# BolA Family Protein: A Notebook of Antibody VH and VL Replacements

Target, BolA family protein: MPMQADEIEALLRESFPNAQIVVEGDDGVHMSAMVVDESFRGKNRVQQQRAVYAALKGKMDGPAGELHALALTTKAP

Starting design, an antibody Fv with VH and VL each numbered sequentially: VH: EVQLVQSGAEVKEPGSSVKVSCKASGGDIFGYTISWVRQAPGQGLEWMGVIAPLYGKANYAQKFQGRVTITADESTTTVYMELSSLRSDDTALYYCARHEIVLAPGRRLSFLMEPWGQGTLVTVSS VL: AIRMTQSPSSLSASVGDRVTITCRASQSIGSKLNWYQQKPGKAPKVLIYGASNLQSGVPSRFSGSGSGTDFTLTISRLQPEDFATYYCQQSSLTYPSFGGGTKVEIK

The two are predicted to dock like this:
Amino acid sequence: MPMQADEIEALLRESFPNAQIVVEGDDGVHMSAMVVDESFRGKNRVQQQRAVYAALKGKMDGPAGELHALALTTKAP
Amino acid sequence: EVQLVQSGAEVKEPGSSVKVSCKASGGDIFGYTISWVRQAPGQGLEWMGVIAPLYGKANYAQKFQGRVTITADESTTTVYMELSSLRSDDTALYYCARHEIVLAPGRRLSFLMEPWGQGTLVTVSS
Amino acid sequence: AIRMTQSPSSLSASVGDRVTITCRASQSIGSKLNWYQQKPGKAPKVLIYGASNLQSGVPSRFSGSGSGTDFTLTISRLQPEDFATYYCQQSSLTYPSFGGGTKVEIK
């Protein structure tokens, strides 16, 4: 079932309430996002990306996942 | 300065497979989306597919569906492209390229490919 | 898949000339259009992203314009180092595609 960009943003906002979040998608399945959050300060990019992945609460997991491709850019403000 | 370093040139027989590696020097590859693009002699750029290494998801151009597999190995921080059932018109220079996502005016995401690897020449003999 | 039609396929020009290269998408892509420069034996380099944004380190004689389906790369005063092949690229995440290229040669 396709996810809308606003649903993805809402999930991310739960974990990153004060972040700058931009989500775009071509077809509701292949998504890209930018997440800029203070919690990323002192983390390397892989750590930041994994935190964003965790915030999606399994929507990316396995073949049954609703969201297939998410390209991320993450940074501290 | 981040550089993408690819495995060396290969000469292959028709019907065989080739697997090209791509690894970052002076930076990260796994926190980025990675594309593979080829260029036959004297020809233009042809996008083959893309992987998001941390999610393990890949998308392929329809022309290569069924013959190309793009994978990532976190333990070696290496991305691979494998092309099977090679034929003479697969002779080309194969590039990996790292995607950068930037915020453009109007809160739009722009995707650009930089840096690129040095390219790997694959020659399929006849 | 979004087809990118780039014209001309080649052109000859002199140093100092204004050069214009066009790119047309088969459907609207908004501003998701990049321009790359490729010199012989080298990987492509980004010139313009998001239709009109100049990449860091690229000379200001390069500019991009357009949105929707029609896009233009302009070199206002061609320099000797600008003789190269130029590619447009629609920059979707899922299925990017390149134009056929424009070779800019010395007249």

Nothing here has been tested at the bench: the structures, the contacts and every effect on binding are model predictions.

## 1. VH Phe30 to Met, VL Leu93 to Tyr

The first mutant combines VH Phe30 to Met in CDR-H1 with VL Leu93 to Tyr in CDR-L3. The pair is predicted to be tolerated, with no real change in affinity, so the starting design remains the working design. Phe30 only grazes target Val46, and Met30 does the same. In the light chain, Leu93 rests on target Met31 and Ala71; Tyr93 keeps Ala71 but trades Met31 for Ala69. One contact is exchanged for another, which probably explains the level result.

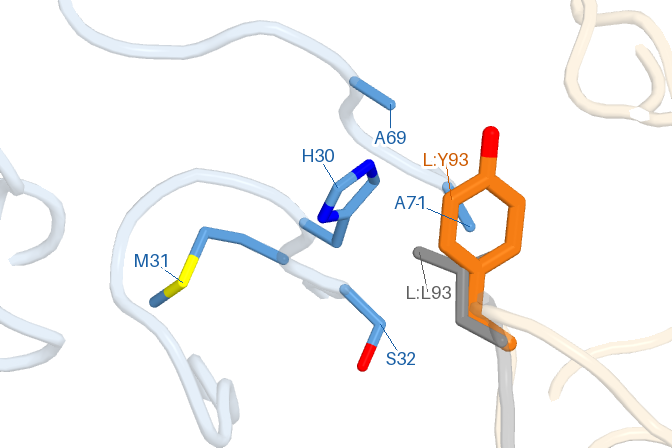
VL Leu93 to Tyr near target Met31, Ala69 and Ala71, with the old side chain in gray, the new one in orange and the target in blue. The close-ups each come from a single predicted structure, whose polar contacts are dashed; only those that persist from model to model count as bonds in the text.

## 2. VH Leu103 to Val, VL Ser92 to Arg

Here VH Leu103 to Val in CDR-H3 joins VL Ser92 to Arg in CDR-L3. Predicted affinity holds steady, and the working design is unchanged. Val103 still packs against target Met34, as Leu103 does. Ser92 has only a slight contact with target Asp26, whereas Arg92 lies against it, and VL Tyr95 now packs on target His30. Elsewhere, VH Phe111 loses target Ser32 and VL Leu93 loses target Ala71. Arginine's positive charge suits Asp26, but these losses may cancel the benefit.

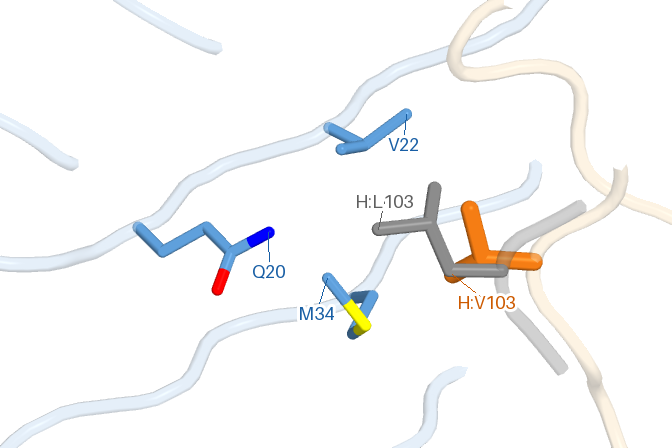
VH Leu103 to Val, shown with target Gln20, Val22 and Met34.

## 3. VH Ala52 to Ile, VH Phe111 to Tyr

This mutant carries VH Ala52 to Ile in CDR-H2 and VH Phe111 to Tyr in CDR-H3. Predicted affinity increases, and both replacements enter the working design. Ala52 has little more than a glancing contact with target Leu70; the larger Ile52 packs on target Ala71. Phe111 sits on target Ser32, and Tyr111 stays there while adding a hydrogen bond to target Glu24. VH Tyr55 also gains packing on target His68. The likely benefit is extra greasy surface at 52 and a polar hydroxyl at 111, though the two are not separated.

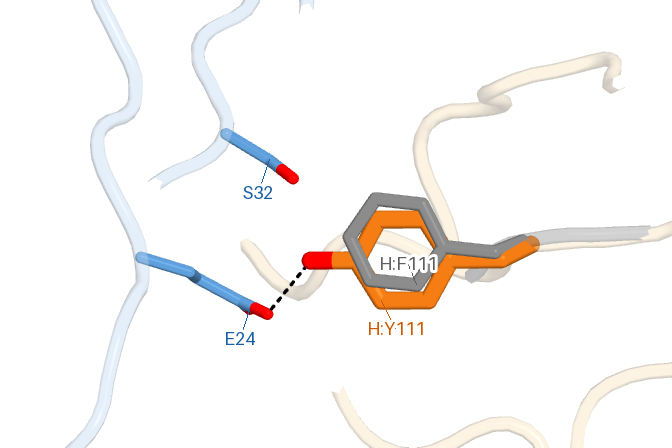
VH Phe111 to Tyr beside target Glu24 and Ser32.

## 4. VH Asp28 to Leu

A single replacement, VH Asp28 to Leu in CDR-H1, is predicted to be damaging, and the working design stays as it is. Asp28 lies at the edge of the interface, lightly touching target Arg45 and Val46. Leu28 instead packs on target Asn44. The new side chain makes more contact, yet the prediction falls. A plausible reason is charge: aspartate's negative charge suits the positive Arg45, and leucine has none to offer.

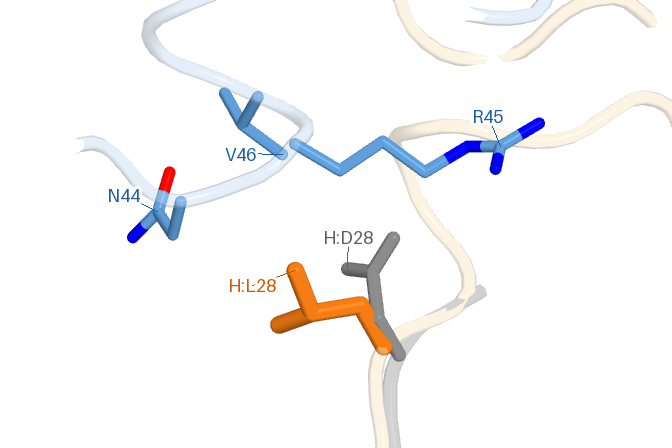
VH Asp28 to Leu with target Asn44, Arg45 and Val46.

## 5. VH Phe30 to His, VH Tyr32 to Ser, VH Leu54 to Val

Three VH replacements come together: Phe30 to His and Tyr32 to Ser in CDR-H1, and Leu54 to Val in CDR-H2. Predicted affinity decreases sharply, and none is kept. His30 still makes only light contact, now with target Gln49 as well as Val46. Tyr32 packs on target Arg45, but Ser32 hardly reaches it. Leu54 covers target Val46, while Val54 moves to Gln49 and Tyr53. VH Arg98 also ends up close to Arg45, positive beside positive. The loss of the broad tyrosine ring over Arg45 may matter most, but this mutant cannot isolate it.

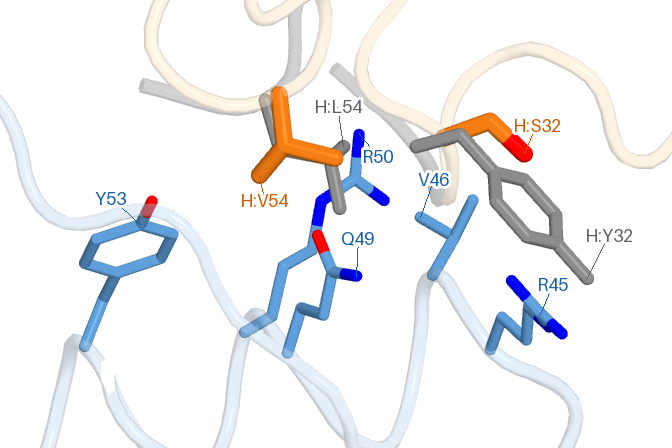
VH Leu54 to Val and VH Tyr32 to Ser around target Arg45, Val46, Gln49, Arg50 and Tyr53.

## 6. VH Ile101 to Val, VH Tyr111 to Phe

Both replacements are in CDR-H3: VH Ile101 to Val, and VH Tyr111 back to Phe. Together they are predicted to be damaging, so Ile101 and Tyr111 stay. Ile101 packs on target Ala71, Leu72 and Thr73. Val101 covers Ser32 and Ala71, and its backbone hydrogen-bonds to Thr73. Phe111 finds no lasting contact, giving up both Ser32 and the hydrogen bond to Glu24. VH Ile52 also loses Ala71, and VH Tyr55 loses His68. Phenylalanine has no hydroxyl to bond with Glu24, which probably contributes, though the shorter Val101 may share the blame.

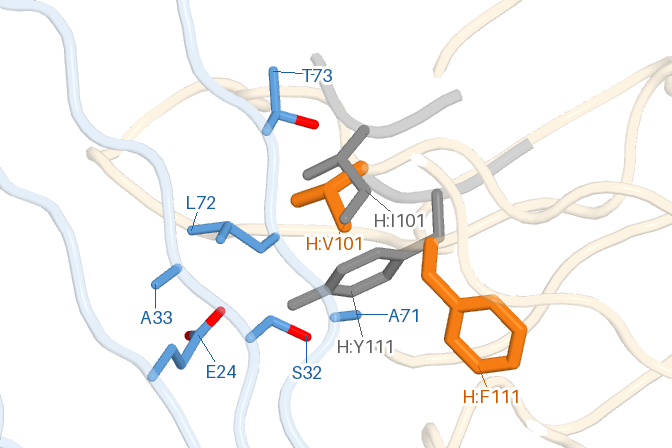
VH Ile101 to Val and VH Tyr111 to Phe, with target Glu24, Ser32, Ala33, Ala71, Leu72 and Thr73.

## 7. VH Gly31 to Asn, VH Tyr32 to Asp, VH Leu54 to Ile

This mutant changes VH Gly31 to Asn and Tyr32 to Asp in CDR-H1, and VH Leu54 to Ile in CDR-H2. The set is predicted to be strongly damaging and is dropped. In the working design, the backbone of Gly31 hydrogen-bonds to target Arg45 and Gln49; Asn31 merely packs on Gln49. Asp32 loses the Arg45 contact that Tyr32 holds. Ile54 leaves Val46 for Gln49, Arg50 and Tyr53. The whole binder shifts: VH Ile52 moves from Ala71 to Leu67, VH Tyr55 exchanges His68 for packing and a hydrogen bond at Asp61, and VH Ile101 loses Thr73. Aspartate has the opposite charge to Arg45, but it lacks tyrosine's large ring, and charge alone does not appear to hold the contact.

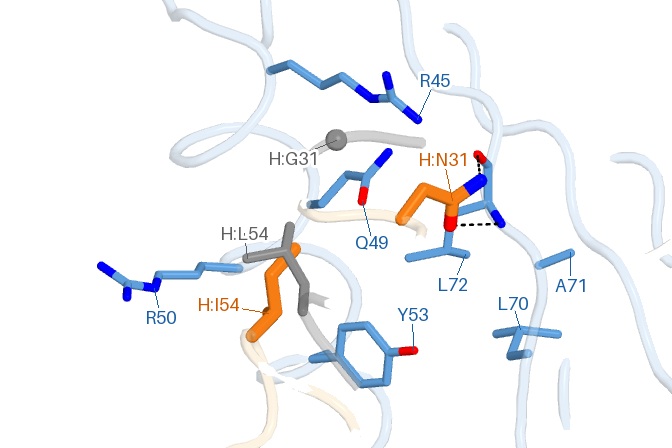
VH Leu54 to Ile and VH Gly31 to Asn near target Arg45, Gln49, Arg50, Tyr53, Leu70, Ala71 and Leu72.

## 8. VH Arg107 to Pro, VH Leu109 to Lys

Two CDR-H3 positions change, VH Arg107 to Pro and VH Leu109 to Lys. Predicted affinity drops steeply, and the working design stands. Arg107 forms a salt bridge with target Glu9, and its side chain hydrogen-bonds to the backbone of target Ile21. Leu109 packs on target Val22, Glu24, Ser32 and Ala33, with a backbone hydrogen bond to Glu24. The model cannot place the mutant reliably, so there are no new contacts to interpret. A charged lysine is probably a poor substitute for leucine beside Val22 and Ala33, but losing Arg107 could be equally costly.

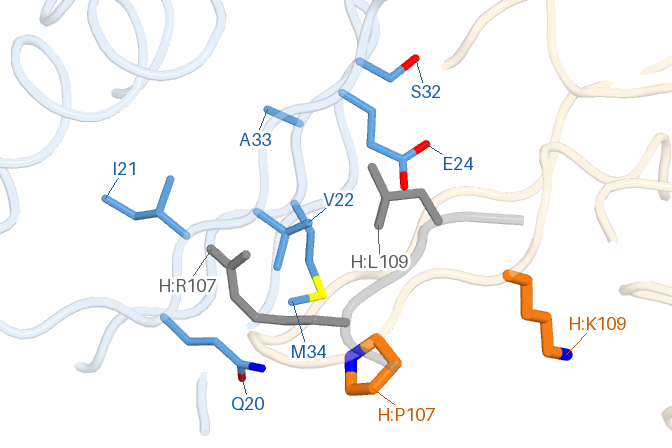
VH Leu109 to Lys and VH Arg107 to Pro, the variant laid onto the earlier design's pose, with target Gln20, Ile21, Val22, Glu24, Ser32, Ala33 and Met34.

## 9. VH Gly31 to Trp, VH Ile101 to Val

VH Gly31 to Trp in CDR-H1 is paired with VH Ile101 to Val in CDR-H3. The mutant is predicted to be severely damaging, and neither replacement is carried forward. Gly31 lies close to the target, with backbone hydrogen bonds to Arg45 and Gln49, while Ile101 covers Ala71, Leu72 and Thr73. No trustworthy placement emerges for the mutant, so its contacts cannot be read. Tryptophan's bulk is a likely problem where glycine sits so near the target, though Val101 is present too.

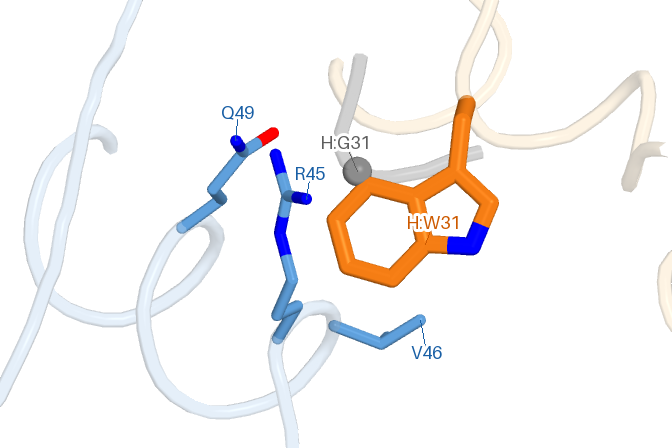
VH Gly31 to Trp with target Arg45, Val46 and Gln49.

## 10. VH Asp28 to Tyr, VH Thr33 to Tyr, VH Tyr111 to Met

This mutant replaces VH Asp28 with Tyr and Thr33 with Tyr in CDR-H1, and VH Tyr111 with Met in CDR-H3. Predicted affinity decreases greatly, leaving the working design untouched. Tyr28 makes faint contact with target Asn44 and Arg45, much as Asp28 does with Arg45 and Val46. Tyr33 improves Thr33's slight touch on Ala71 into real packing. Met111, however, has only a weak contact with Ala71 in place of Ser32 and the hydrogen bond to Glu24. VH Ile52 loses Ala71, and VH Leu54 loses Val46. Methionine cannot replace tyrosine's hydroxyl, which may be part of the cost.

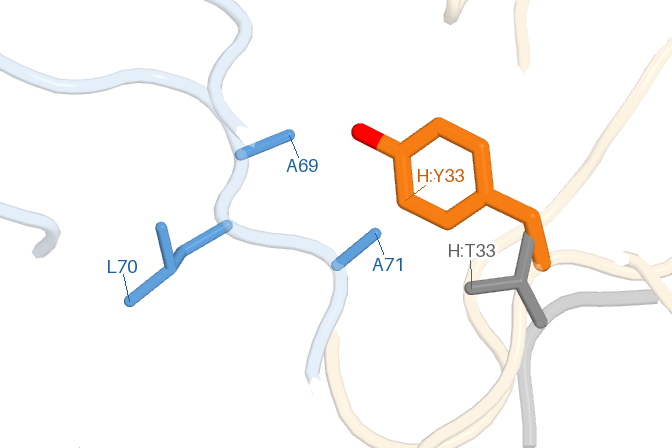
VH Thr33 to Tyr beside target Ala69, Leu70 and Ala71.

## 11. VH Tyr55 to Ile, VH Arg108 to His, VL Thr94 to Ser

The replacements are VH Tyr55 to Ile in CDR-H2, VH Arg108 to His in CDR-H3 and VL Thr94 to Ser in CDR-L3. Together they are predicted to be advantageous, and all three join the working design. Tyr55 packs on target Tyr53, Met60, His68 and Ala69, and its side chain hydrogen-bonds to the backbone of Met60 and His68; Ile55 keeps only Tyr53. His108 touches Glu24 as lightly as Arg108 does. Ser94 still packs on His30 and gains a backbone hydrogen bond to Asp26, as does neighboring VL Leu93. Those new bonds may help offset the losses at 55, but no single replacement can claim the gain.

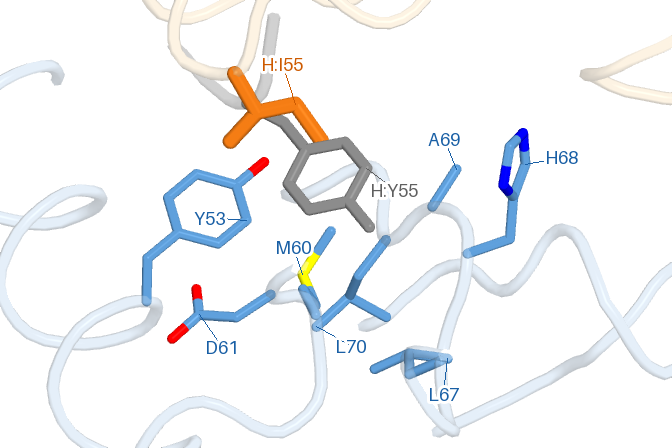
VH Tyr55 to Ile among target Tyr53, Met60, Asp61, Leu67, His68, Ala69 and Leu70.

## 12. VL Tyr95 to Asn

One replacement in CDR-L3, VL Tyr95 to Asn, leaves predicted affinity essentially level, so Tyr95 stays in the working design. Tyr95 has just a light contact with target Asp27 and His30, and Asn95 has no lasting contact at all. The side chain apparently contributes little here, so shortening it costs little.

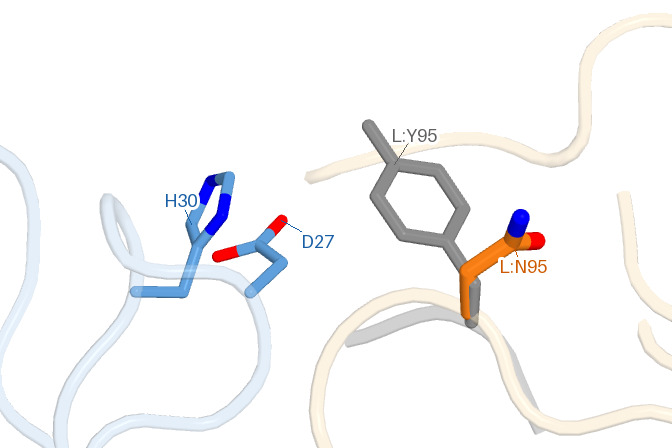
VL Tyr95 to Asn with target Asp27 and His30.

## 13. VH Tyr32 to Val, VH Asn59 to Ala, VH Leu103 to Ile

VH Tyr32 to Val in CDR-H1, Asn59 to Ala in CDR-H2 and Leu103 to Ile in CDR-H3 make up this mutant. It is predicted to be heavily damaging, and the working design is retained. Val32 loses Arg45. Asn59 packs on and hydrogen-bonds to target His30, whereas Ala59 packs on Leu67. Ile103 no longer meets Met34. The binder now sits differently on the target, so these changes cannot be weighed one by one. Alanine's lack of a polar group to bond His30 is one plausible cost.

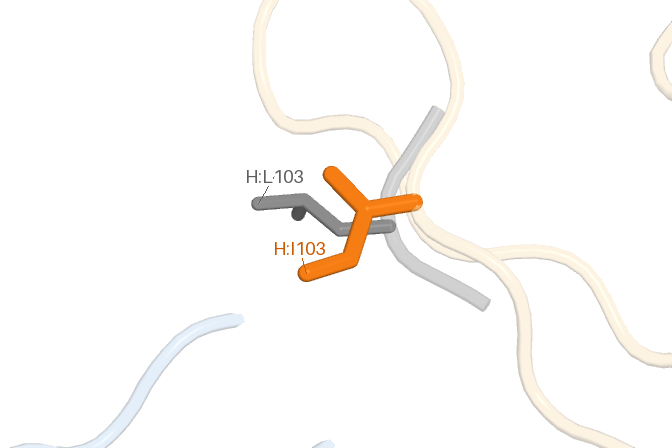
VH Leu103 to Ile, the old binder laid onto the new pose, with no target residue close enough to be drawn.

## 14. VH Phe30 to Leu, VL Tyr95 to Pro

This mutant joins VH Phe30 to Leu in CDR-H1 with VL Tyr95 to Pro in CDR-L3. Predicted affinity falls by a large margin, and both original residues remain. Phe30 merely brushes target Val46, and Tyr95 lightly meets Asp27 and His30. The model gives no dependable placement for the mutant. Losing such small contacts hardly explains a large drop, particularly as Asn95 is tolerated. Proline's rigidity may disturb the light-chain loop, but that remains a guess.

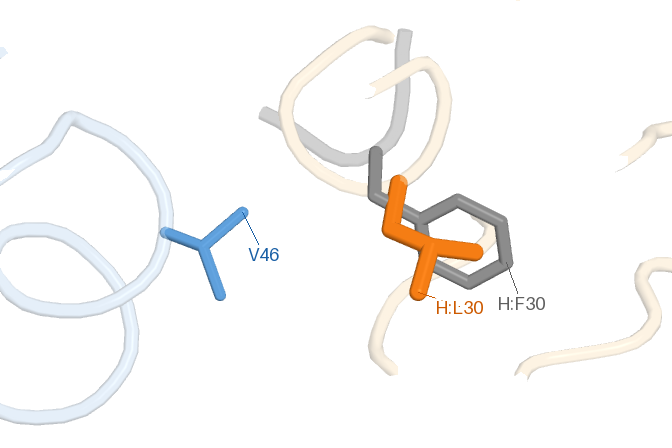
VH Phe30 to Leu, the variant laid onto the earlier design's pose, with target Val46.

## 15. VL Ser92 to Gly

The replacement is VL Ser92 to Gly in CDR-L3. It is predicted to be damaging, and Ser92 stays. Both residues only skim target Asp26, so the direct contact explains nothing. Nearby, VL Leu93 and Ser94 lose their backbone hydrogen bonds to Asp26, and VH Tyr111 loses its bond to Glu24. Some VH contacts improve: Ile52 reaches Ala69, Leu54 reaches Arg50, and the side chain of Lys57 hydrogen-bonds to the backbone of Met60. Glycine's flexibility may leave the light-chain loop less well held.

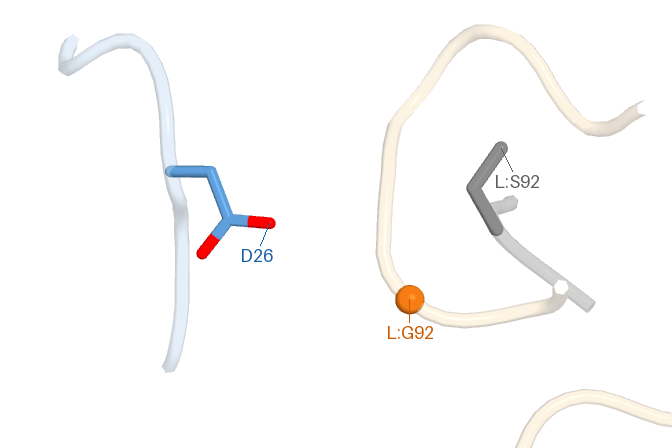
VL Ser92 to Gly near target Asp26.

## 16. VH His99 to Ile

VH His99 to Ile, in CDR-H3, raises predicted affinity, and the replacement is adopted. His99 has no steady target contact, and Ile99 only lightly touches Thr73. Around it, VH Asp28 packs on Val46, Leu54 on Arg50 and Ile55 on Ala69. In exchange, the backbone of Gly31 loses its bond to Arg45, Leu109 loses Ala33, and Tyr111 loses a hydrogen bond to Ser32. This mixed balance does not clearly explain the improvement.

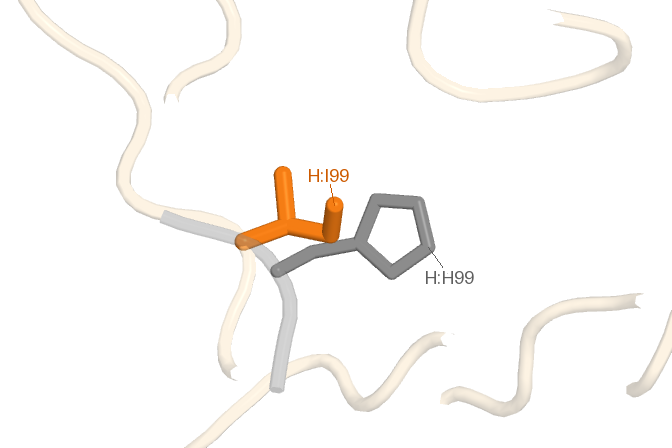
VH His99 to Ile, with no target residue close enough to be drawn.

## The final design

The last working design is the best overall, with predicted affinity far above the start. It carries VH Ala52 to Ile, Tyr55 to Ile, His99 to Ile, Arg108 to His and Phe111 to Tyr, plus VL Thr94 to Ser.

Final design, VH and VL: VH: EVQLVQSGAEVKEPGSSVKVSCKASGGDIFGYTISWVRQAPGQGLEWMGVIIPLIGKANYAQKFQGRVTITADESTTTVYMELSSLRSDDTALYYCARIEIVLAPGRHLSYLMEPWGQGTLVTVSS VL: AIRMTQSPSSLSASVGDRVTITCRASQSIGSKLNWYQQKPGKAPKVLIYGASNLQSGVPSRFSGSGSGTDFTLTISRLQPEDFATYYCQQSSLSYPSFGGGTKVEIK

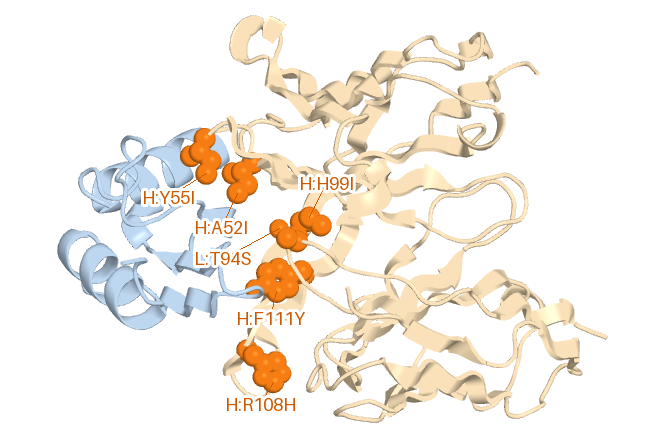
The whole final complex, with the target in pale blue, the binder in pale orange and the side chains that differ from the start as orange spheres.

## What this target wants from a binder

The predictions favor a greasy VH center bordered by well-placed polar and charged groups. Ile52 and Ile101 cover target Ala71, with Ile101 extending to Leu72 and Thr73. Leu109 packs by Val22, and Leu103 by Val22 and Met34. Valine at 101 appears only in losing pairs, so the case for isoleucine is suggestive. At 103, valine is tolerated alongside another change.

Near target Arg45, the models favor Tyr32: serine, aspartate and valine all accompany large losses, though never alone. Asp28 has firmer support, since leucine is damaging by itself. Gly31 is best left small, and Leu54 left as leucine, although their replacements were also tested only in company. Tyr111 should keep both ring and hydroxyl to serve Ser32 and Glu24.

Salt bridges from VH Glu74 to Arg50, VH Glu100 to Arg45 and VL Lys32 to Glu24 complete the final interface; none was tested by replacement. In the light chain, Ser92 is preferred to glycine, and the backbones of Leu93 and Ser94 bond Asp26. Tyr95 can become asparagine, but proline there is a risk.

The predictions advise against bulk at 31, loss of the ring at 32, and lysine at 109, with due doubt where changes came together. They also caution against counting contacts alone: Ile55 arrives with fewer than Tyr55 in an improved design, and Ile99 helps while scarcely touching the target.